User: The target is a SnoaL-like domain-containing protein, with this sequence: MAFDPVEEIKRFHGAINALDFDMIEDYFADDATYVSNGVGSLSGRAEIMVAFRKYFDDYPDQTAINTLVEKVSPHAGRAVWSVRATHSKTGKPLVREGEETITFNEDGRVTHVEVTDYREF

The starting nanobody, numbered sequentially along its chain, is: EVQLVESGGGLVQPGGSLRLSCTTSTSLFSFEVMGWYRQAPGKQRELVASITIRGRKYYADSMKGRFTISRDNARNTVFLEMNNLTTEDTAVYYCNAKEVDDNGNATNYWGQGTQVTVSS

Backbone model:
């Protein structure tokens, strides 16, 4: 079967939305990178998973909705999303809109996530 | 309709133990992740523990070593075993279930909560 980056992004985001850290970790390649305007870059699956666990300890009620998921190339796609959450320590609301490009290797693992647009309200 | 029913809360002395149960109206295999959250007076709801459909467990850092999450798929029940409780563990404990659709969106289901009170 041909690889479908749109379907894999939906599954990847579904794992994140469920806080399925087992499946999230399985998605990342060992040497994956994660880049955003807000945090700079993370290098390697272990570093990315530490950051994800810490982030979701702060925002365990986060809800993200994909408004668009589209193919960019045979092994890459783009997602546009909105996020709502409440900080678990301070109670401060978080409302965020953004987009990201997700790149996969031939094994279907995530090698790069780049958040390319980011707006907080 | 999905329903989550918590039980097992109550009053316990410091150092004591409690076991919380959450029974679902549907198969546990409908949910990608089941978990326990808590909300203490004057604080926000926080994650305590979660367990994936494949059985992998996650604990918030402050809970490590004292709490154990488990699931009984045949009885549609998730448990939280809480040991060596302190007054800081006093909270309403909520069961949570996360269902993921084919578009990657998640629906959260919540129980009504069960009170845990730790006092001497």

Reply: All structures and binding effects here are computed rather than measured, so they may be mistaken.

User: What do Y58L and G104S do in the first trial?

Reply: Predicted affinity is far lower. In the starting design, our template, Tyr58 in CDR2 rests against the target's Phe21 and Arg53, while Gly104 in CDR3 makes a backbone hydrogen bond to the target's Asn17. The variant has no reliable placement, so its contacts are unknown and either swap could be responsible.

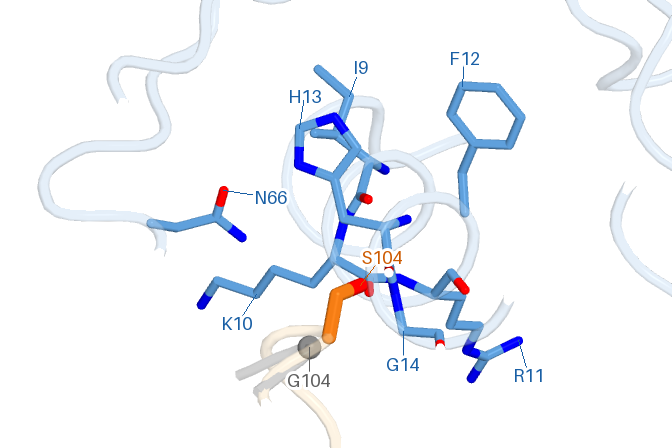
G104S near the target's Lys10, His13 and Gly14, with the old side chain gray, the new one orange and target residues blue. Throughout, dashed lines are the polar contacts of just the one model drawn; the text goes by what most predictions agree on, which may be fewer bonds.

User: What about V100T with G104E?

Reply: This is expected to be a much weaker binder. The template's Val100, in CDR3, lies against the target's Gly14. Threonine makes that side chain more polar, and glutamate puts bulk and charge where glycine had neither. Both could disturb the loop, but no dependable pose emerges to show how.

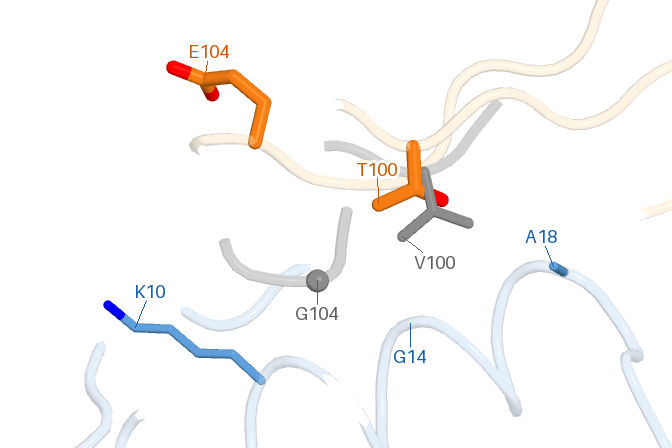
G104E and V100T with the target's Lys10, Gly14 and Ala18.

User: And K98G with V100I?

Reply: The pair brings a large predicted loss. Glycine removes the CDR3 side chain that touches the target's Ala18, while isoleucine adds bulk beside the target's Gly14. A gap or crowding is plausible, though the variant's position is too uncertain to tell.

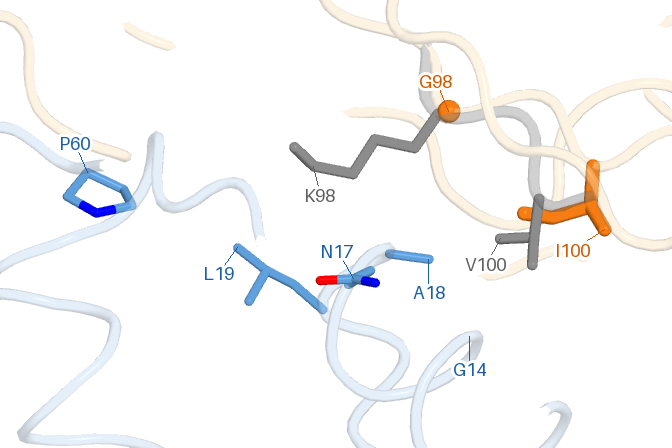
V100I and K98G with the target's Gly14, Asn17 and Ala18.

User: How does R54P fare alone?

Reply: It is predicted to be very damaging. Arg54 in CDR2 forms salt bridges with the target's Asp22 and Asp26. Proline cannot pair with these acids and also constrains the backbone, which may explain why no clear binding mode remains.

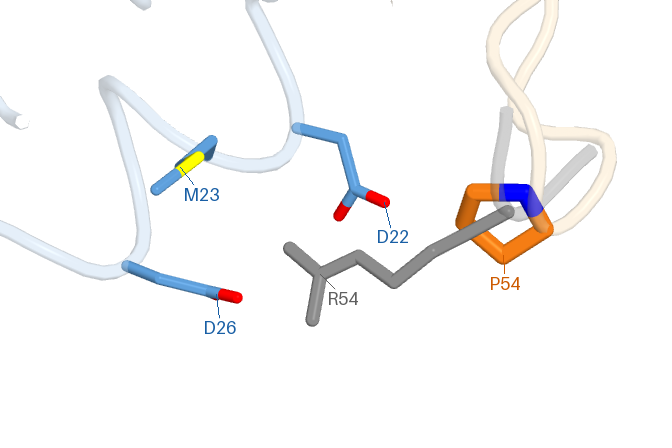
R54P beside the target's Asp22, Met23 and Asp26.

User: What happens with Y58Q and N105D?

Reply: Predicted affinity falls sharply, with no trustworthy pose. Glutamine removes the ring that meets the target's Phe21 and Arg53. Aspartate adds a charge to CDR3, where Asn105 only grazes the target's Asn17 and its strand from Ala64 to Asn66. The two effects cannot be separated.

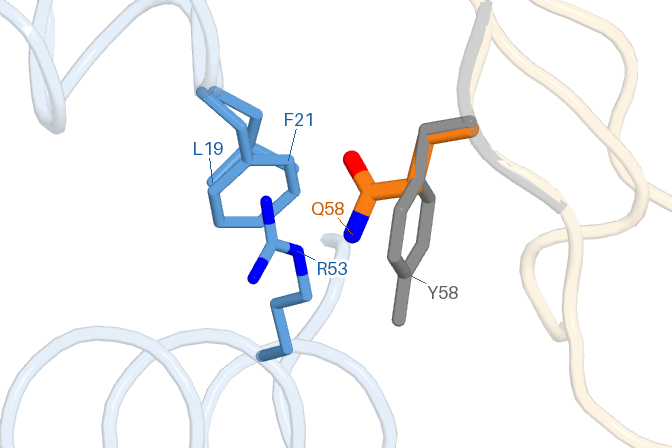
Y58Q with the target's Leu19, Phe21 and Arg53.

User: Suppose the swaps are V33L and Y58F?

Reply: That is expected to be a weaker binder. The nanobody shifts, and Phe58 meets the target's Leu19 and Pro60 instead of Phe21 and Arg53. In CDR1, Val33 lies against the target's Ala18 and Asp20, whereas the larger Leu33 only brushes Pro60. New contacts, including a salt bridge from the binder's Arg54 to Asp20, apparently fail to compensate for those lost.

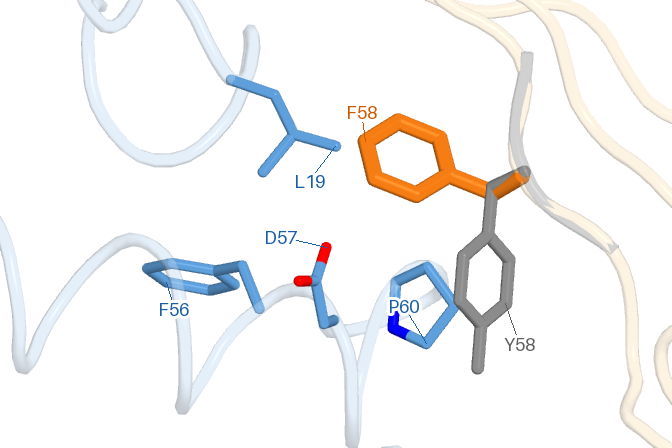
Y58F with the target's Leu19, Phe56, Asp57 and Pro60.

User: What is the prediction for Y58A with G104F?

Reply: A large loss is predicted. Alanine strips away the ring facing the target's Phe21 and Arg53, and phenylalanine adds one where the binder's backbone approaches the target's Asn17. Either could spoil the fit, and the variant cannot be placed reliably.

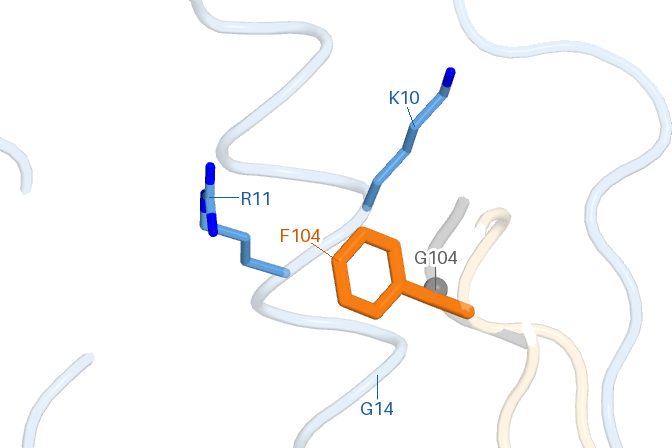
G104F near the target's Lys10, Arg11 and Gly14.

User: And Y58D by itself?

Reply: Predicted affinity is much lower, and the pose is unresolved. Aspartate might seem a good partner for the target's Arg53, but it is short and offers little to the hydrophobic Phe21. This single swap suggests that tyrosine's broad aromatic surface matters more than a possible charge pair.

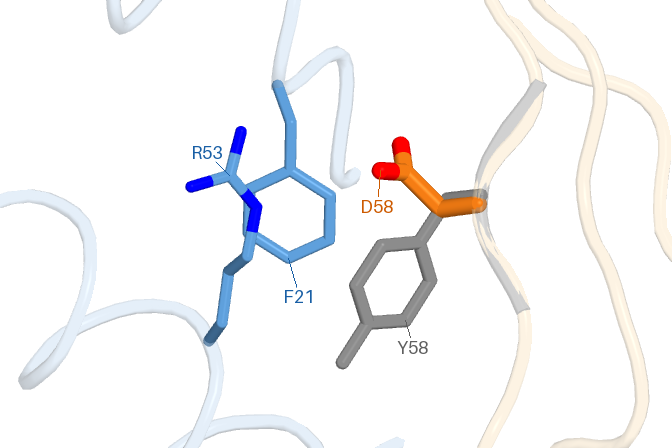
Y58D facing the target's Phe21 and Arg53.

User: What about R54Y together with R56G?

Reply: Together they are predicted to be damaging. In the template, Arg54 pairs with the target's Asp22 and Asp26, and its CDR2 neighbor Arg56 pairs with Asp22 and Glu25. Neither replacement keeps a consistent target contact. Losing those salt bridges probably outweighs any relief from removing Arg56's charge near the target's Arg53.

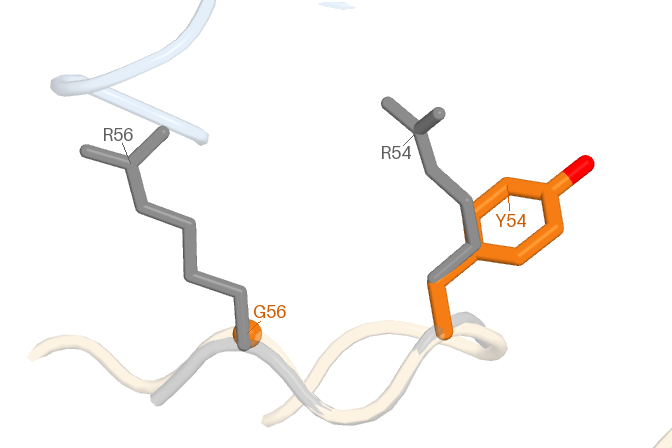
R56G and R54Y, with no target residue close enough to be drawn.

User: How does Y58N do?

Reply: It is expected to be a far weaker binder, without a well-defined pose. Asparagine resembles aspartate but is neutral, so negative charge alone is unlikely to explain the earlier result. Both lack the ring that covers the target's Phe21 and Arg53.

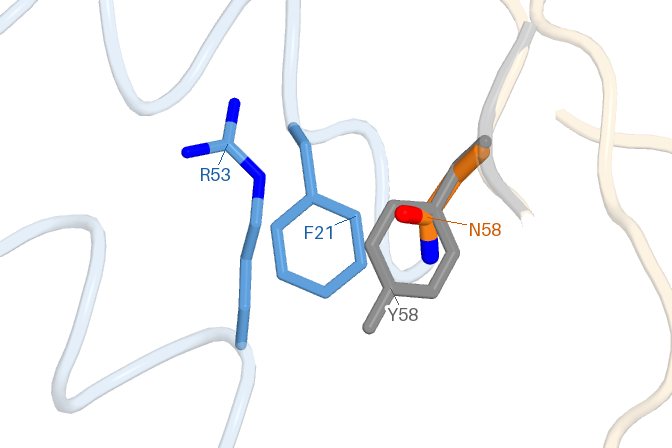
Y58N beside the target's Phe21 and Arg53.

User: And if R54G comes with Y58I?

Reply: Predicted affinity is lower. Glycine cannot form the salt bridges to the target's Asp22 and Asp26, and isoleucine, though hydrophobic, lacks tyrosine's flat face for Phe21. The placement is uncertain, and the contacts don't explain why this drop is smaller than with the single swaps at these positions.

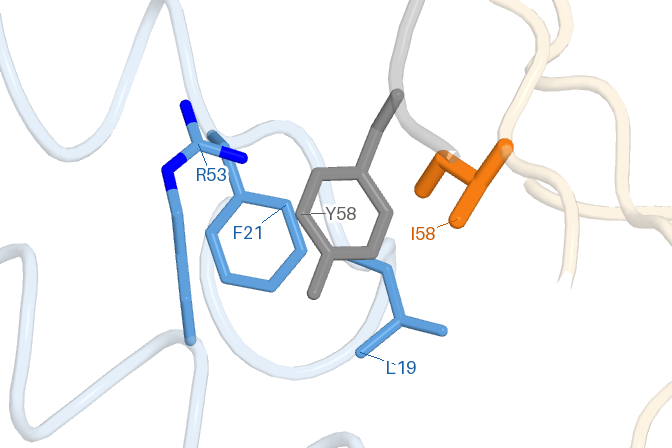
Y58I with the target's Leu19, Phe21 and Arg53.

User: What comes of R54K and N105L?

Reply: The result is a large predicted loss, with no convincing pose. Lysine keeps the charge facing the target's Asp22 and Asp26 but lacks arginine's forked hydrogen-bonding tip. Leucine removes a polar group near the target's Asn17 and Asn66. Since they arrive together, lysine's own effect is unknown.

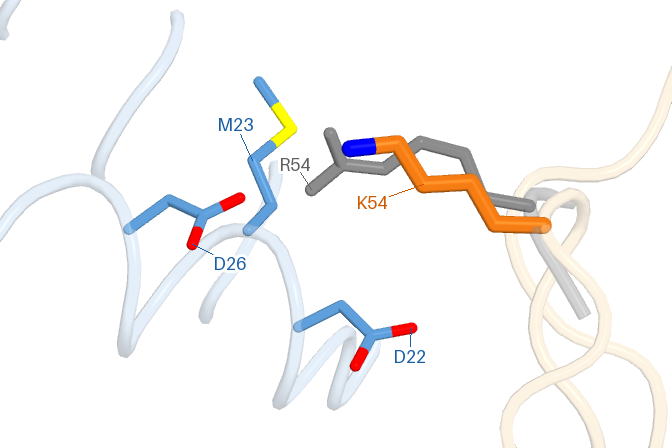
R54K near the target's Asp22, Met23 and Asp26.

User: What does A106P do?

Reply: On this template it is predicted to be strongly damaging. Ala106 in CDR3 sits against the target's Asn17. Proline restricts the backbone and removes its amide hydrogen, which this loop arrangement may not accommodate, but there is no reliable pose to check.

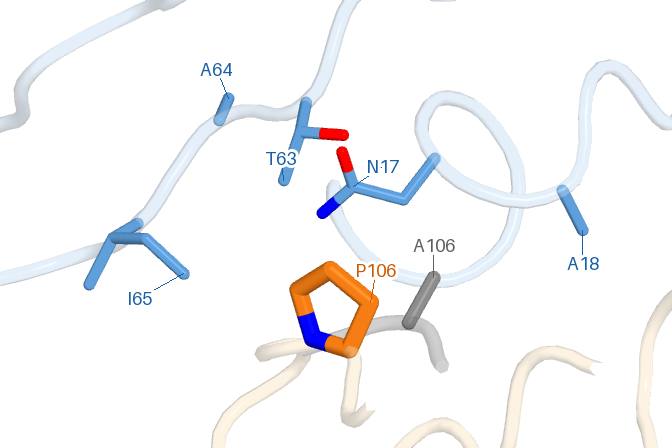
A106P with the target's Asn17, Ala18 and Thr63 to Ile65.

User: And N108L?

Reply: This swap is predicted to be advantageous, and the variant becomes the template. Asn108 in CDR3 has no lasting target contact, whereas leucine rests against the target's Thr63, plausibly covering its methyl group.

The pose also shifts. The binder's Arg54 gains a salt bridge to the target's Asp20, Arg56 meets Phe21, and Tyr58 reaches Pro60. The binder's Val33 loses contact with Ala18, and its Glu32 leaves Asp20, easing a like-charge encounter. The benefit may therefore extend beyond leucine's own contact.

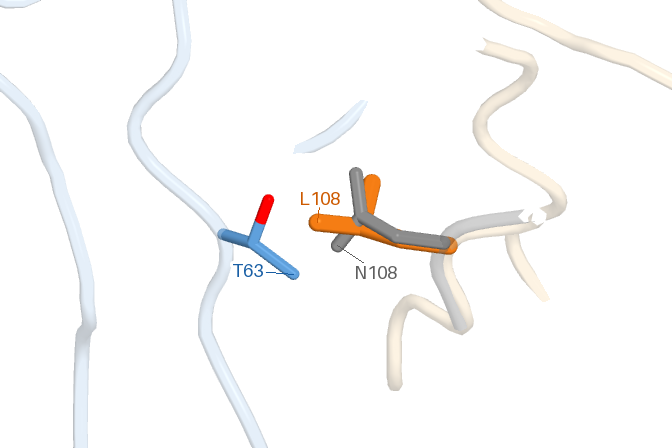
N108L beside the target's Thr63.

User: With Leu108 in place, what do E32N and A106P do?

Reply: They give a large predicted gain, and both are carried into the template. In CDR1, Asn32 keeps Glu32's contact with the target's Ala18 without the negative charge. Ala106 in the Leu108 design touches the target's Thr63 and makes a backbone hydrogen bond with Ala64. Proline gives up that bond but fits against Asn17, Thr63 and Ile65. The binder's Val33 and Val100 both gain contact with Ala18, while its Asn105 loses one hydrogen bond to Asn66.

Neither swap can take the credit alone. Proline's different fate here could reflect the pose that comes with Leu108, the presence of Asn32, or both.

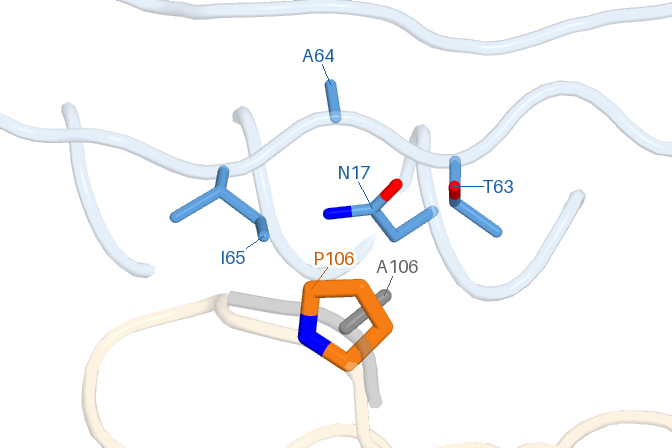
A106P with the target's Asn17, Thr63, Ala64 and Ile65.

User: How about Y58A and N105S on that template?

Reply: Predicted affinity is far lower, so the template stays. Tyr58 now lies against the target's Pro60, and Asn105 touches Ile65 and hydrogen bonds to the backbone of Asn66. Both replacements are shorter and may fall short of these partners, though the variant's pose is too doubtful to confirm it.

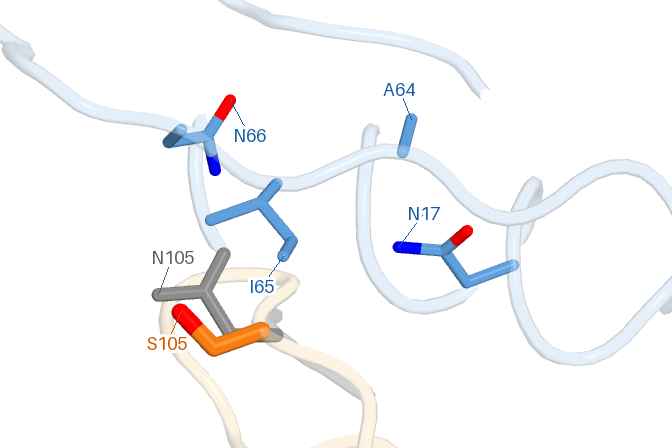
N105S near the target's Asn17, Ala64, Ile65 and Asn66.

User: What about K98R with D102G?

Reply: This is expected to be a much weaker binder. The template's Lys98 hydrogen bonds to the backbone of the target's Asn17 and Gln62, and arginine keeps both bonds while adding one to the target's Asp61 backbone. In CDR3, Asp102 only skims the target's Lys10, and glycine skims Glu7 and Lys10. The binder's Val33 loses contact with Ala18. These modest changes don't explain so large a drop, although a looser loop or a lost attraction to Lys10 might contribute.

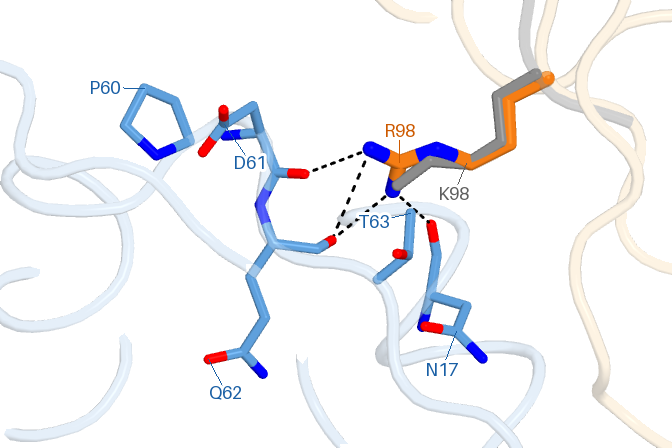
K98R with the target's Asn17 and Pro60 to Thr63.

User: Which design comes out best overall?

Reply: The one carrying E32N, A106P and N108L. It is expected to be a much stronger binder than the start, and its interface is predicted with confidence.

Its sequence is: EVQLVESGGGLVQPGGSLRLSCTTSTSLFSFNVMGWYRQAPGKQRELVASITIRGRKYYADSMKGRFTISRDNARNTVFLEMNNLTTEDTAVYYCNAKEVDDNGNPTLYWGQGTQVTVSS

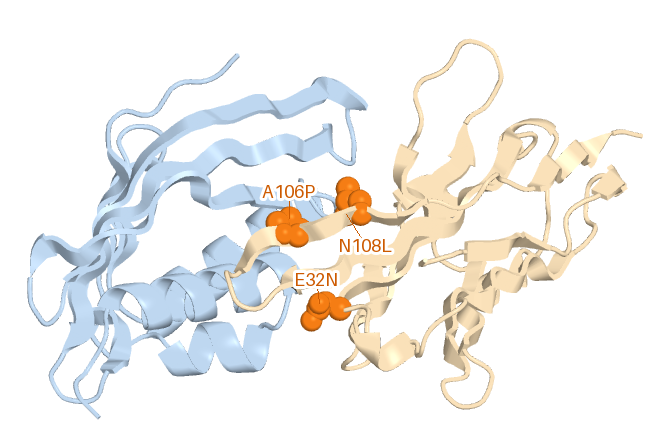
The whole final complex, with the target pale blue, the binder pale orange and side chains that differ from the start as orange spheres.

User: So what does this target want from a binder?

Reply: The predictions favor a CDR3 that spans the target's helix around Asn17 and the strand from Thr63 to Asn66. Leu108 supplies a hydrophobic side chain for Thr63. Pro106 fits among Asn17, Thr63 and Ile65, but is favored only in the company of Leu108 and Asn32. Neutral Asn32 and the compact Val33 and Val100 gather around the target's Ala18. Lys98, Gly104 and Asn105 provide hydrogen bonds and look worth keeping, although none is swapped alone.

In CDR2, the predictions favor arginine at 54 for the target's acidic residues, Asp20 in the best design, and an aromatic ring at 58, where tyrosine meets Pro60. Arg56 lies against the target's Phe21, and the framework helps, with the binder's Leu47 touching Pro60 and its Asp61 pairing with the target's Lys89.

The clearest things to avoid are small polar residues at 58 and proline at 54. Adding a side chain at 104 or removing both CDR2 arginines also accompanies predicted losses, on the less direct evidence of paired swaps.